# Mutating a minibinder against cytochrome c oxidase subunit VIb

The target is cytochrome c oxidase subunit VIb from leotiomyceta.

Target sequence: MGLFSSSQTQTKPPQPEASKDGGFIAPDRTARAQCWEGRDAFFACLEKNGIIDSVREDKKAREQCAPELAQFEKTCASSWVTYFKKRRVMEYQRDLTIKKLSAQGVQGQP

Starting binder sequence: NPESPLGRFERIAMELATEAVTAFIKEGDLDGALQVIEEQAENPGLARRLYRIYEAEKERQRRAQ

A model of the two together, with the target as the first chain:
């Protein structure tokens, strides 16, 4: 029932390379590319504005990066938006920890 | 070592991937769920666990049709 994806009829079947990325039912190869581009633009804006956690600082992100966030939310399903935002926070904090450990000469050892 | 400074982030990544796969499946975005699973290629135990969740939910949806 809910898996027929009829609400996604705006997606078109014909893809140029259509094979591994979802083929016919995911002619949203273009839509996925737009979602990824919106994600990257929003994240670049977050970096320019020093925003680390756009989930916790949602109001600040909307104030500083309104056009980018609007595009991101328009091109990606909300579940993808939430996932990418949370993943970015985890990856950012992980990368900071790696840098701190490298500066101390520790490479993830107890 | 799960108690290392970096082990915590592996656990958080596992939790995020599980949450995402579950949400995508419930929304009917099976391709999205598979993409998240494929992103866990460096953690085959997690990928296998997520794939079981994916298969179980796909079976549940099949029966509900």
């Amino acid at each position: 029932m809910g898996l027929f994806s009829s609400s996604q009829t705006q997606t078109k079947p014909p893809q140029p390379e259509a094979s591994k990325d979802g083929g016919f039912i995911a002619p949203d190869r273009t839509a996925r590319a737009q979602c990824w581009e919106g994600r990257d633009a929003f994240f670049a804006c977050l970096e320019k504005n020093g925003i680390i956690d756009s989930v916790r600082e949602d109001k600040k992100a909307r104030e500083q990066c309104a056009p980018e966030l609007a595009q991101f939310e328009k091109t990606c399903a909300s579940s993808w938006v939430t996932y990418f935002k949370k993943r970015r926070v985890m990856e950012y904090q992980r990368d900071l920890t790696i840098k701190k450990l490298s500066a101390q000469g520790v490479q993830g050892q107890p | 070592n799960p108690e290392s400074p970096l082990g915590r982030f592996e656990r958080i990544a596992m939790e995020l991937a599980t949450e995402a796969v579950t949400a995508f499946i419930k929304e009917g975005d099976l391709d999205g769920a598979l993409q998240v699973i494929e992103e866990q290629a460096e953690n085959p135990g997690l990928a296998r666990r997520l794939y079981r969740i994916y298969e179980a939910e796909k079976e549940r949806q099949r029966r509900a049709q």

All structures and binding outcomes here come from computational prediction, not measurement.

## Variant 1

The binder's F9, in helix 1, packs against the target's M90, Q93, R94 and T97. Is F to Y at position 9 expected to increase affinity over the starting design, our first incumbent?

Prediction: No; little change is expected, and the incumbent stays. Y9 keeps Q93 and R94 but loses M90 and T97. Retaining an aromatic ring may be enough here.

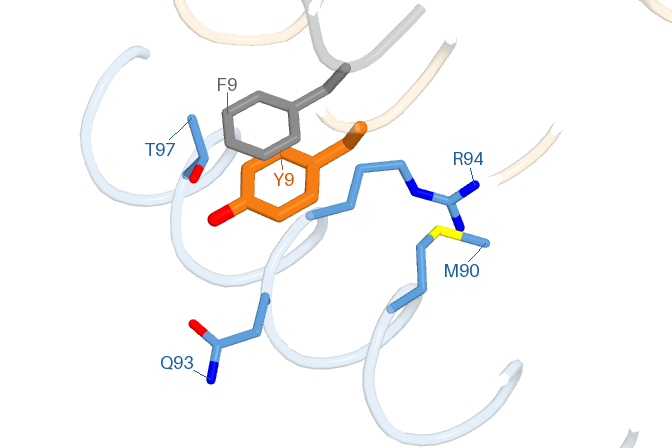
F to Y at position 9 beside target M90, Q93, R94 and T97, with the old side chain gray, the new one orange and target residues blue. The close-ups each come from a single predicted structure, whose polar contacts are dashed; the text follows the consensus of the predictions, so the two can differ.

## Variant 2

The binder's last residue, Q65, has no steady target contact. Is Q to T at position 65 an upgrade for binding?

Prediction: No, it is a sideways move and is not kept. T65 also makes no steady contact, which probably explains the tie.

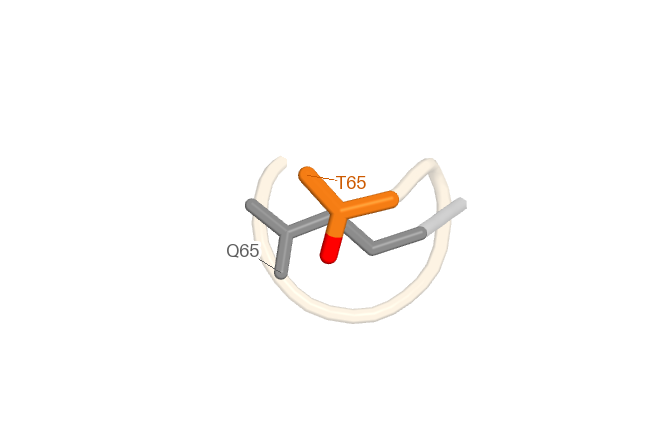
Q to T at position 65, with the old binder overlaid on the new pose and no target residue near enough to draw.

## Variant 3

The binder's N1 only grazes the target's P110. Would N to Q at position 1 likely compromise the binder's hold?

Prediction: Unlikely; the hold probably stays the same, and N1 remains. Q1 has no steady partner, and binder L6 loses target T97. Neither contact seems essential.

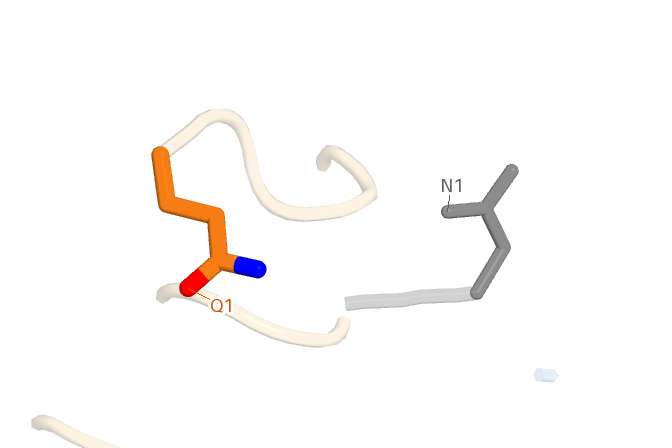
N to Q at position 1, with the old binder overlaid on the new pose and no target residue in range.

## Variant 4

Four mutations come together: A to G at position 13, E to K at 19, D to G at 29 and D to N at 31. The binder's loop residue D29 hydrogen-bonds to target W80, while A13, E19 and D31 brush target M90, K86 and R32, respectively. Would this variant outcompete the incumbent?

Prediction: No, plausibly it would lose, so it is dropped. No reliable bound pose emerges. Glycine may loosen helix 1, and K19 may repel target K86, but no single mutation can be blamed.

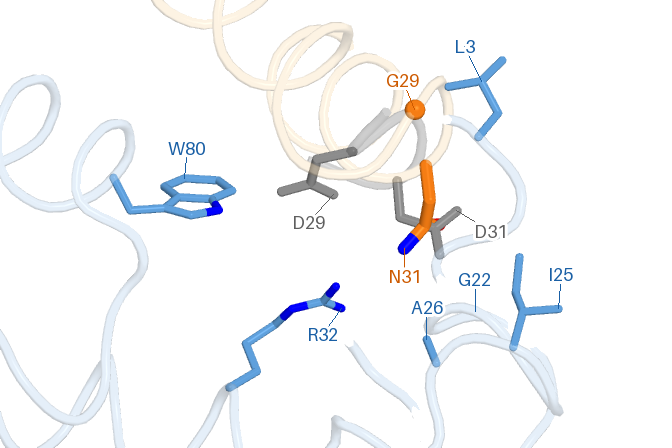
D to N at position 31 and D to G at 29, overlaid on the earlier pose near target residues including R32 and W80.

## Variant 5

The binder's A13, in helix 1, lies just within reach of target M90. Is A to K at position 13 expected to increase affinity?

Prediction: No; about the same affinity is expected, and A13 stays. K13 packs against M90 and binder L16 gains target R87, but binder F9 loses M90. The gains and loss may cancel.

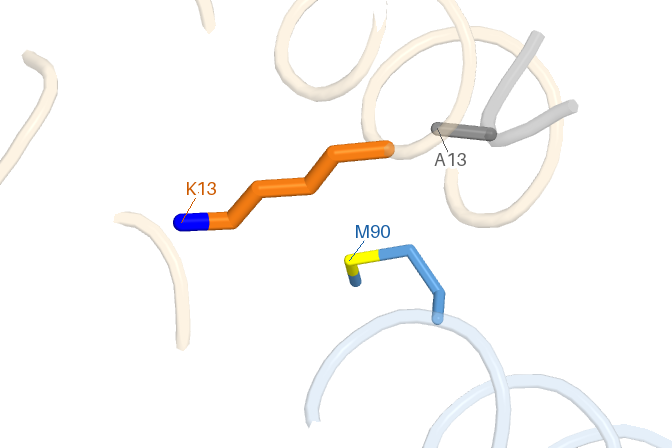
A to K at position 13 beside target M90.

## Variant 6

The binder's Q61, in helix 3, makes no lasting target contact. Is Q to R at position 61 an upgrade for binding?

Prediction: No, it is a sideways move, leaving the incumbent in place. R61 finds no partner either, so its charge is probably too distant to matter.

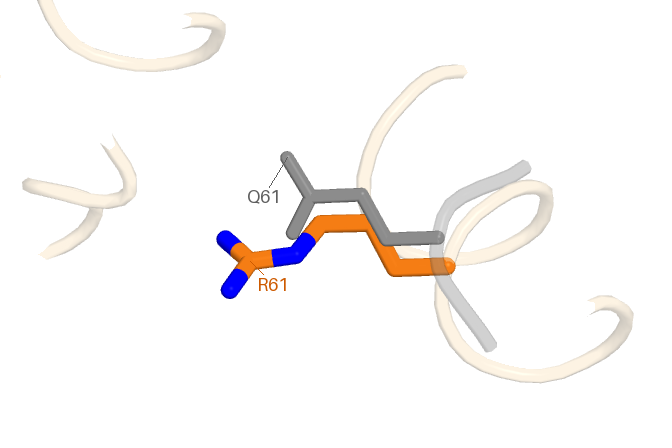
Q to R at position 61, with the old binder overlaid on the new pose and no target residue close enough to show.

## Variant 7

The binder's G32, in helix 2, makes only glancing contact with target W80. Would G to S at position 32 likely compromise the hold?

Prediction: Unlikely; the hold would probably tighten greatly, and this becomes the incumbent. S32 both packs against W80 and hydrogen-bonds to it, although binder D29 loses its bond to W80 and binder Q35 loses target W36. Serine plausibly fills space that glycine leaves empty while offering a hydroxyl to the indole NH.

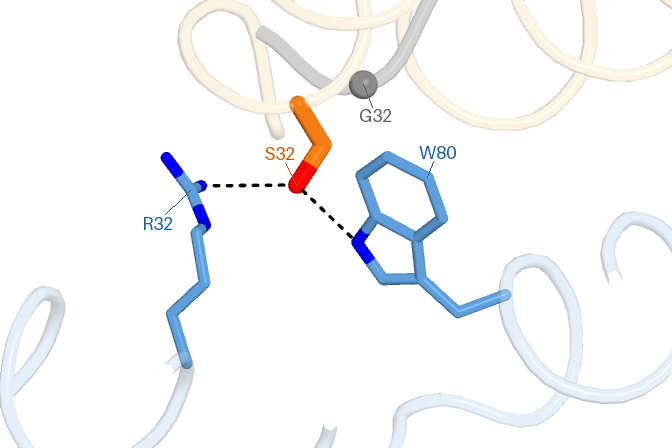
G to S at position 32 with target R32 and W80.

## Variant 8

The binder's F24, in helix 1, rests against target S79 and W80. Would a variant with F to Y at position 24 outcompete the incumbent?

Prediction: No, plausibly it would lose by a wide margin, so F24 stays. The model finds no convincing pose. The site may lack room or a polar partner for the hydroxyl, though there are no contacts to confirm this.

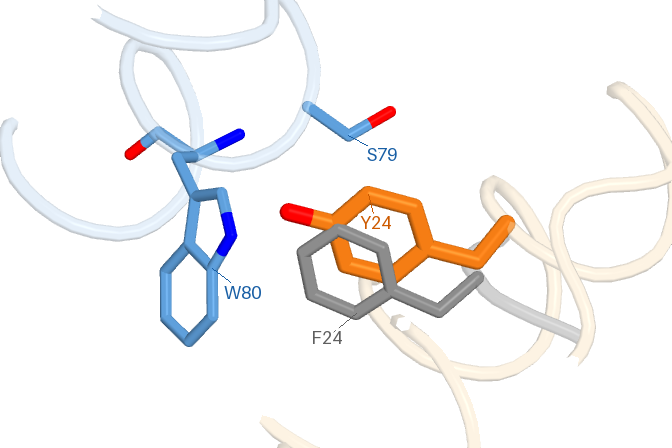
F to Y at position 24 with target S79 and W80.

## Variant 9

The binder's E39, in helix 2, forms a salt bridge with target R87. Is E to D at position 39 expected to increase affinity?

Prediction: Yes, an increase is expected, making this the incumbent. D39 keeps the bridge, binder Q35 regains target W36, and binder Q40 gains a hydrogen bond to target Y83. The shorter acid may let helix 2 settle closer.

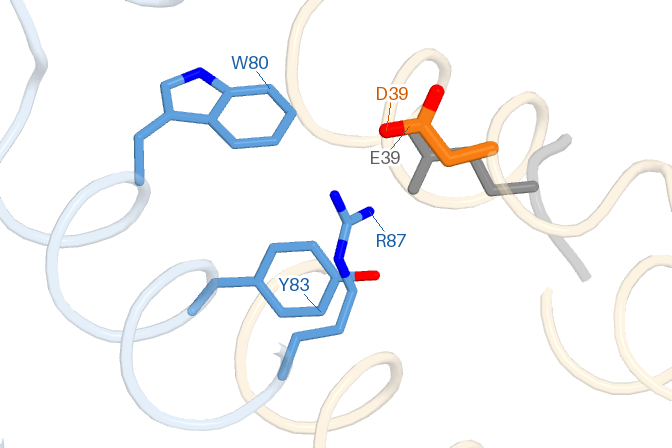
E to D at position 39 among target W80, Y83 and R87.

## Variant 10

This variant has L to R at position 6, E to V at 19, A to P at 20 and S to A at 32. In the incumbent, L6 packs against target T97, I98 and L101, E19 pairs with target K86, A20 sits against target Y83, and S32 bonds to target W80. Is the combination an upgrade for binding?

Prediction: No, it is a large downgrade and is discarded. No dependable pose results. Possible causes include charge on a hydrophobic patch, proline within a helix, and the removal of a salt bridge and a hydrogen bond; their shares cannot be separated.

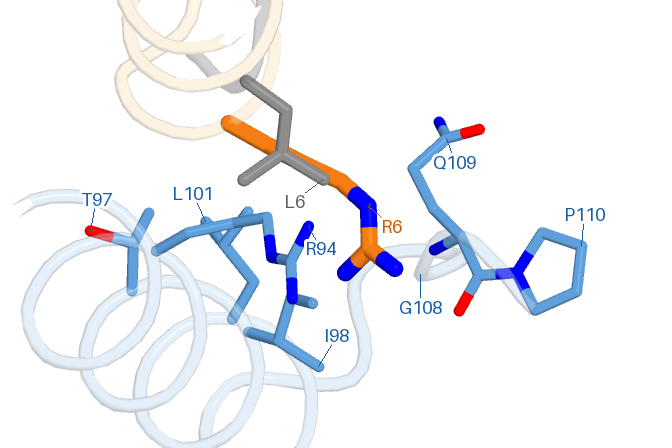
L to R at position 6, overlaid on the earlier pose near target residues including T97, I98 and L101.

## Variant 11

The binder's F9 still spans target M90, Q93, R94 and T97. Would F to L at position 9 likely compromise the hold?

Prediction: Yes, it likely would, so F9 is retained. L9 keeps only Q93 and R94, while binder A13 picks up M90. Tyrosine loses the same contacts without penalty, so those losses alone do not explain the result. A broad aromatic face may be what matters.

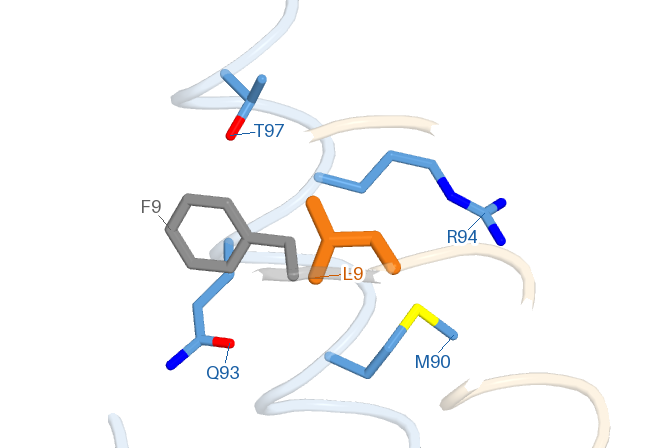
F to L at position 9 with target M90, Q93, R94 and T97.

## Variant 12

The binder's Q40, in helix 2, hydrogen-bonds to target Y83. Would a variant with Q to N at position 40 outcompete the incumbent?

Prediction: Plausibly not; they look evenly matched, and the incumbent stands. N40 keeps the bond, suggesting that either amide can reach Y83.

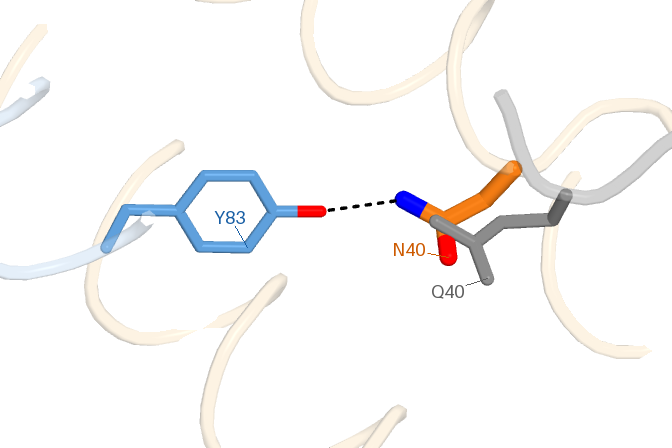
Q to N at position 40 beside target Y83.

## Variant 13

The mutations are V to I at position 21, E to Q at 27, Q to N at 40 and I to V at 53. Binder E27 and Q40 hydrogen-bond to target S79 and Y83, respectively; V21 and I53 have no steady target contact. Is this set expected to increase affinity?

Prediction: Yes, an increase is expected, and all four enter the incumbent. Q27 keeps S79, and N40 bonds to both Y83 and target R87. Binder D39 now packs against and bonds to Y83, and binder L16 gains R87. I21 and V53 stay off the interface. The richer network may explain the gain, but N40 alone gives a tie, so credit belongs to the set.

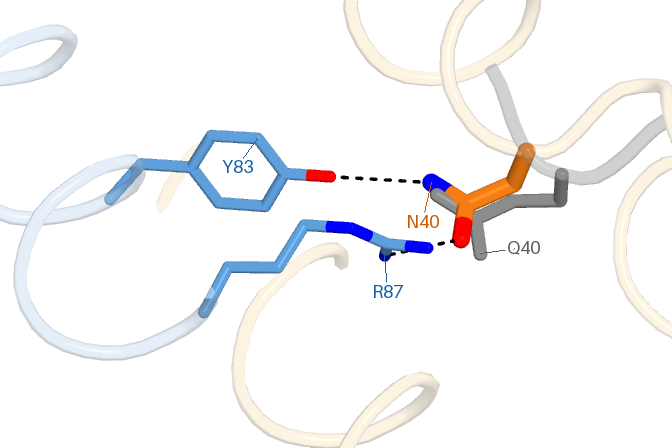
Q to N at position 40 with target Y83 and R87.

## Variant 14

The binder's L6, in helix 1, covers target T97, I98 and L101. Is L to I at position 6 an upgrade for binding?

Prediction: No, it is a sideways move, and L6 stays. I6 loses I98 but keeps T97 and L101. The patch seems to accept either hydrophobic shape.

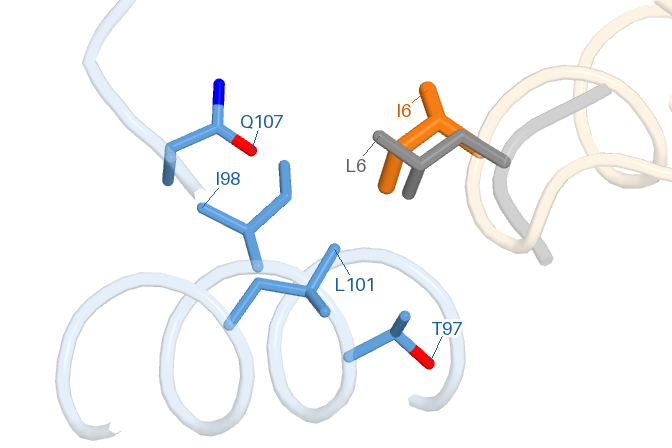
L to I at position 6 with target T97, I98, L101 and Q107.

## Variant 15

Here the mutations are L to E at position 16, F to V at 24, Q to K at 35 and V to L at 36. Binder L16 packs against target Y83, K86 and R87, F24 against S79 and W80, and V36 against W80 and Y83. Binder Q35 bonds to target R32 and packs against it, W36 and W80. Would these mutations likely compromise the hold?

Prediction: Yes, likely severely, and none is kept. No trustworthy pose is found. Disturbed packing around W80 and Y83, or repulsion between K35 and target R32, could contribute, but neither is isolated.

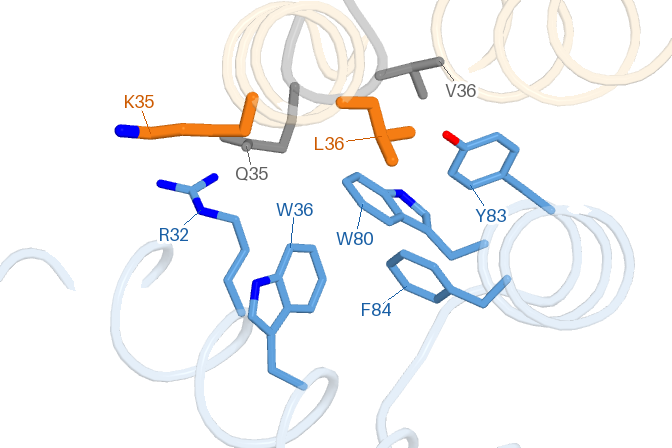
V to L at position 36 and Q to K at 35, with target R32, W36, W80, Y83 and F84.

## Variant 16

This variant combines L to Q at position 16, A to E at 23, S to G at 32 and V to L at 36. Binder L16 contacts target Y83, K86 and R87, A23 skims S79, S32 bonds to W80, and V36 packs against W80 and Y83. Would it outcompete the incumbent?

Prediction: No, plausibly it would lose heavily, and the incumbent remains. Q16 retains only K86, bonding to its backbone, and G32 scarcely reaches W80. E23 and L36 keep their predecessors' partners. Binder L6 loses target L101, and binder D39 loses Y83. Undoing the serine of variant 7 probably hurts, though the other mutations may too.

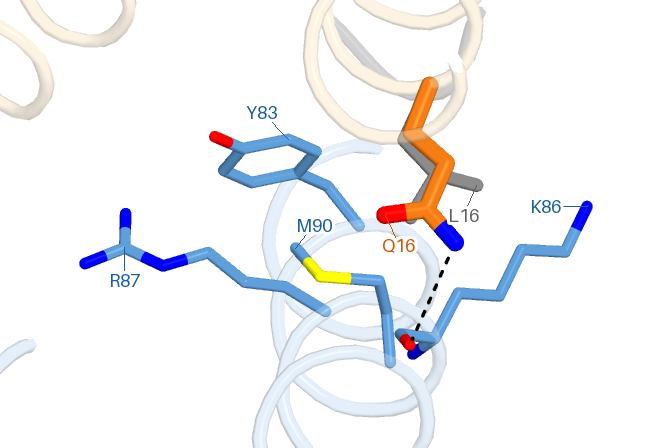
L to Q at position 16 with target Y83, K86, R87 and M90.

## What the predictions favor

The best design is variant 13, which carries forward variants 7 and 9. It has a confidently modelled interface and is predicted to bind far better than the start.

Final binder sequence: NPESPLGRFERIAMELATEAITAFIKQGDLDSALQVIEDNAENPGLARRLYRVYEAEKERQRRAQ

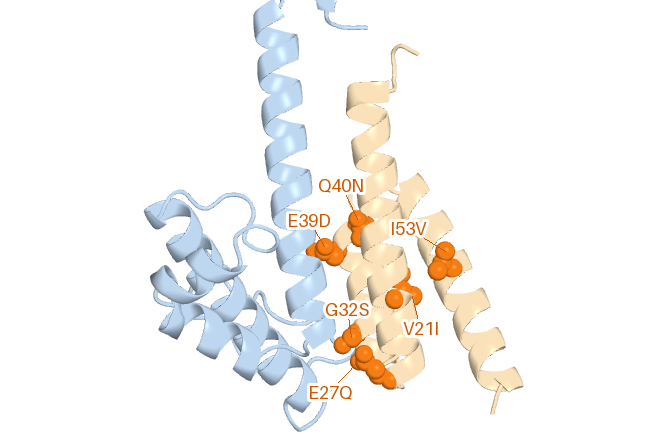
The final complex, with the target pale blue, the binder pale orange and side chains that differ from the start as orange spheres.

Along binder helix 1, the predictions favor hydrophobic packing: leucine or isoleucine at 6 against target T97 and L101, an aromatic ring at 9 against Q93 and R94, and phenylalanine at 24 against S79 and W80. Binder I12, L16 and A20 fill the stretch between, with E19 pairing with target K86 and Q27 bonding to S79, though none of these is tested alone.

On helix 2, they favor short polar side chains: serine at 32 for target W80, aspartate at 39 for R87, and an amide at 40 for Y83. Binder Q35 and V36 complete the packing around W80.

The predictions argue against tyrosine at 24, leucine at 9 and glycine at 32, and against changing several contact residues in charge or shape at once. The substitutions tried at 1, 61 and 65 make little predicted difference.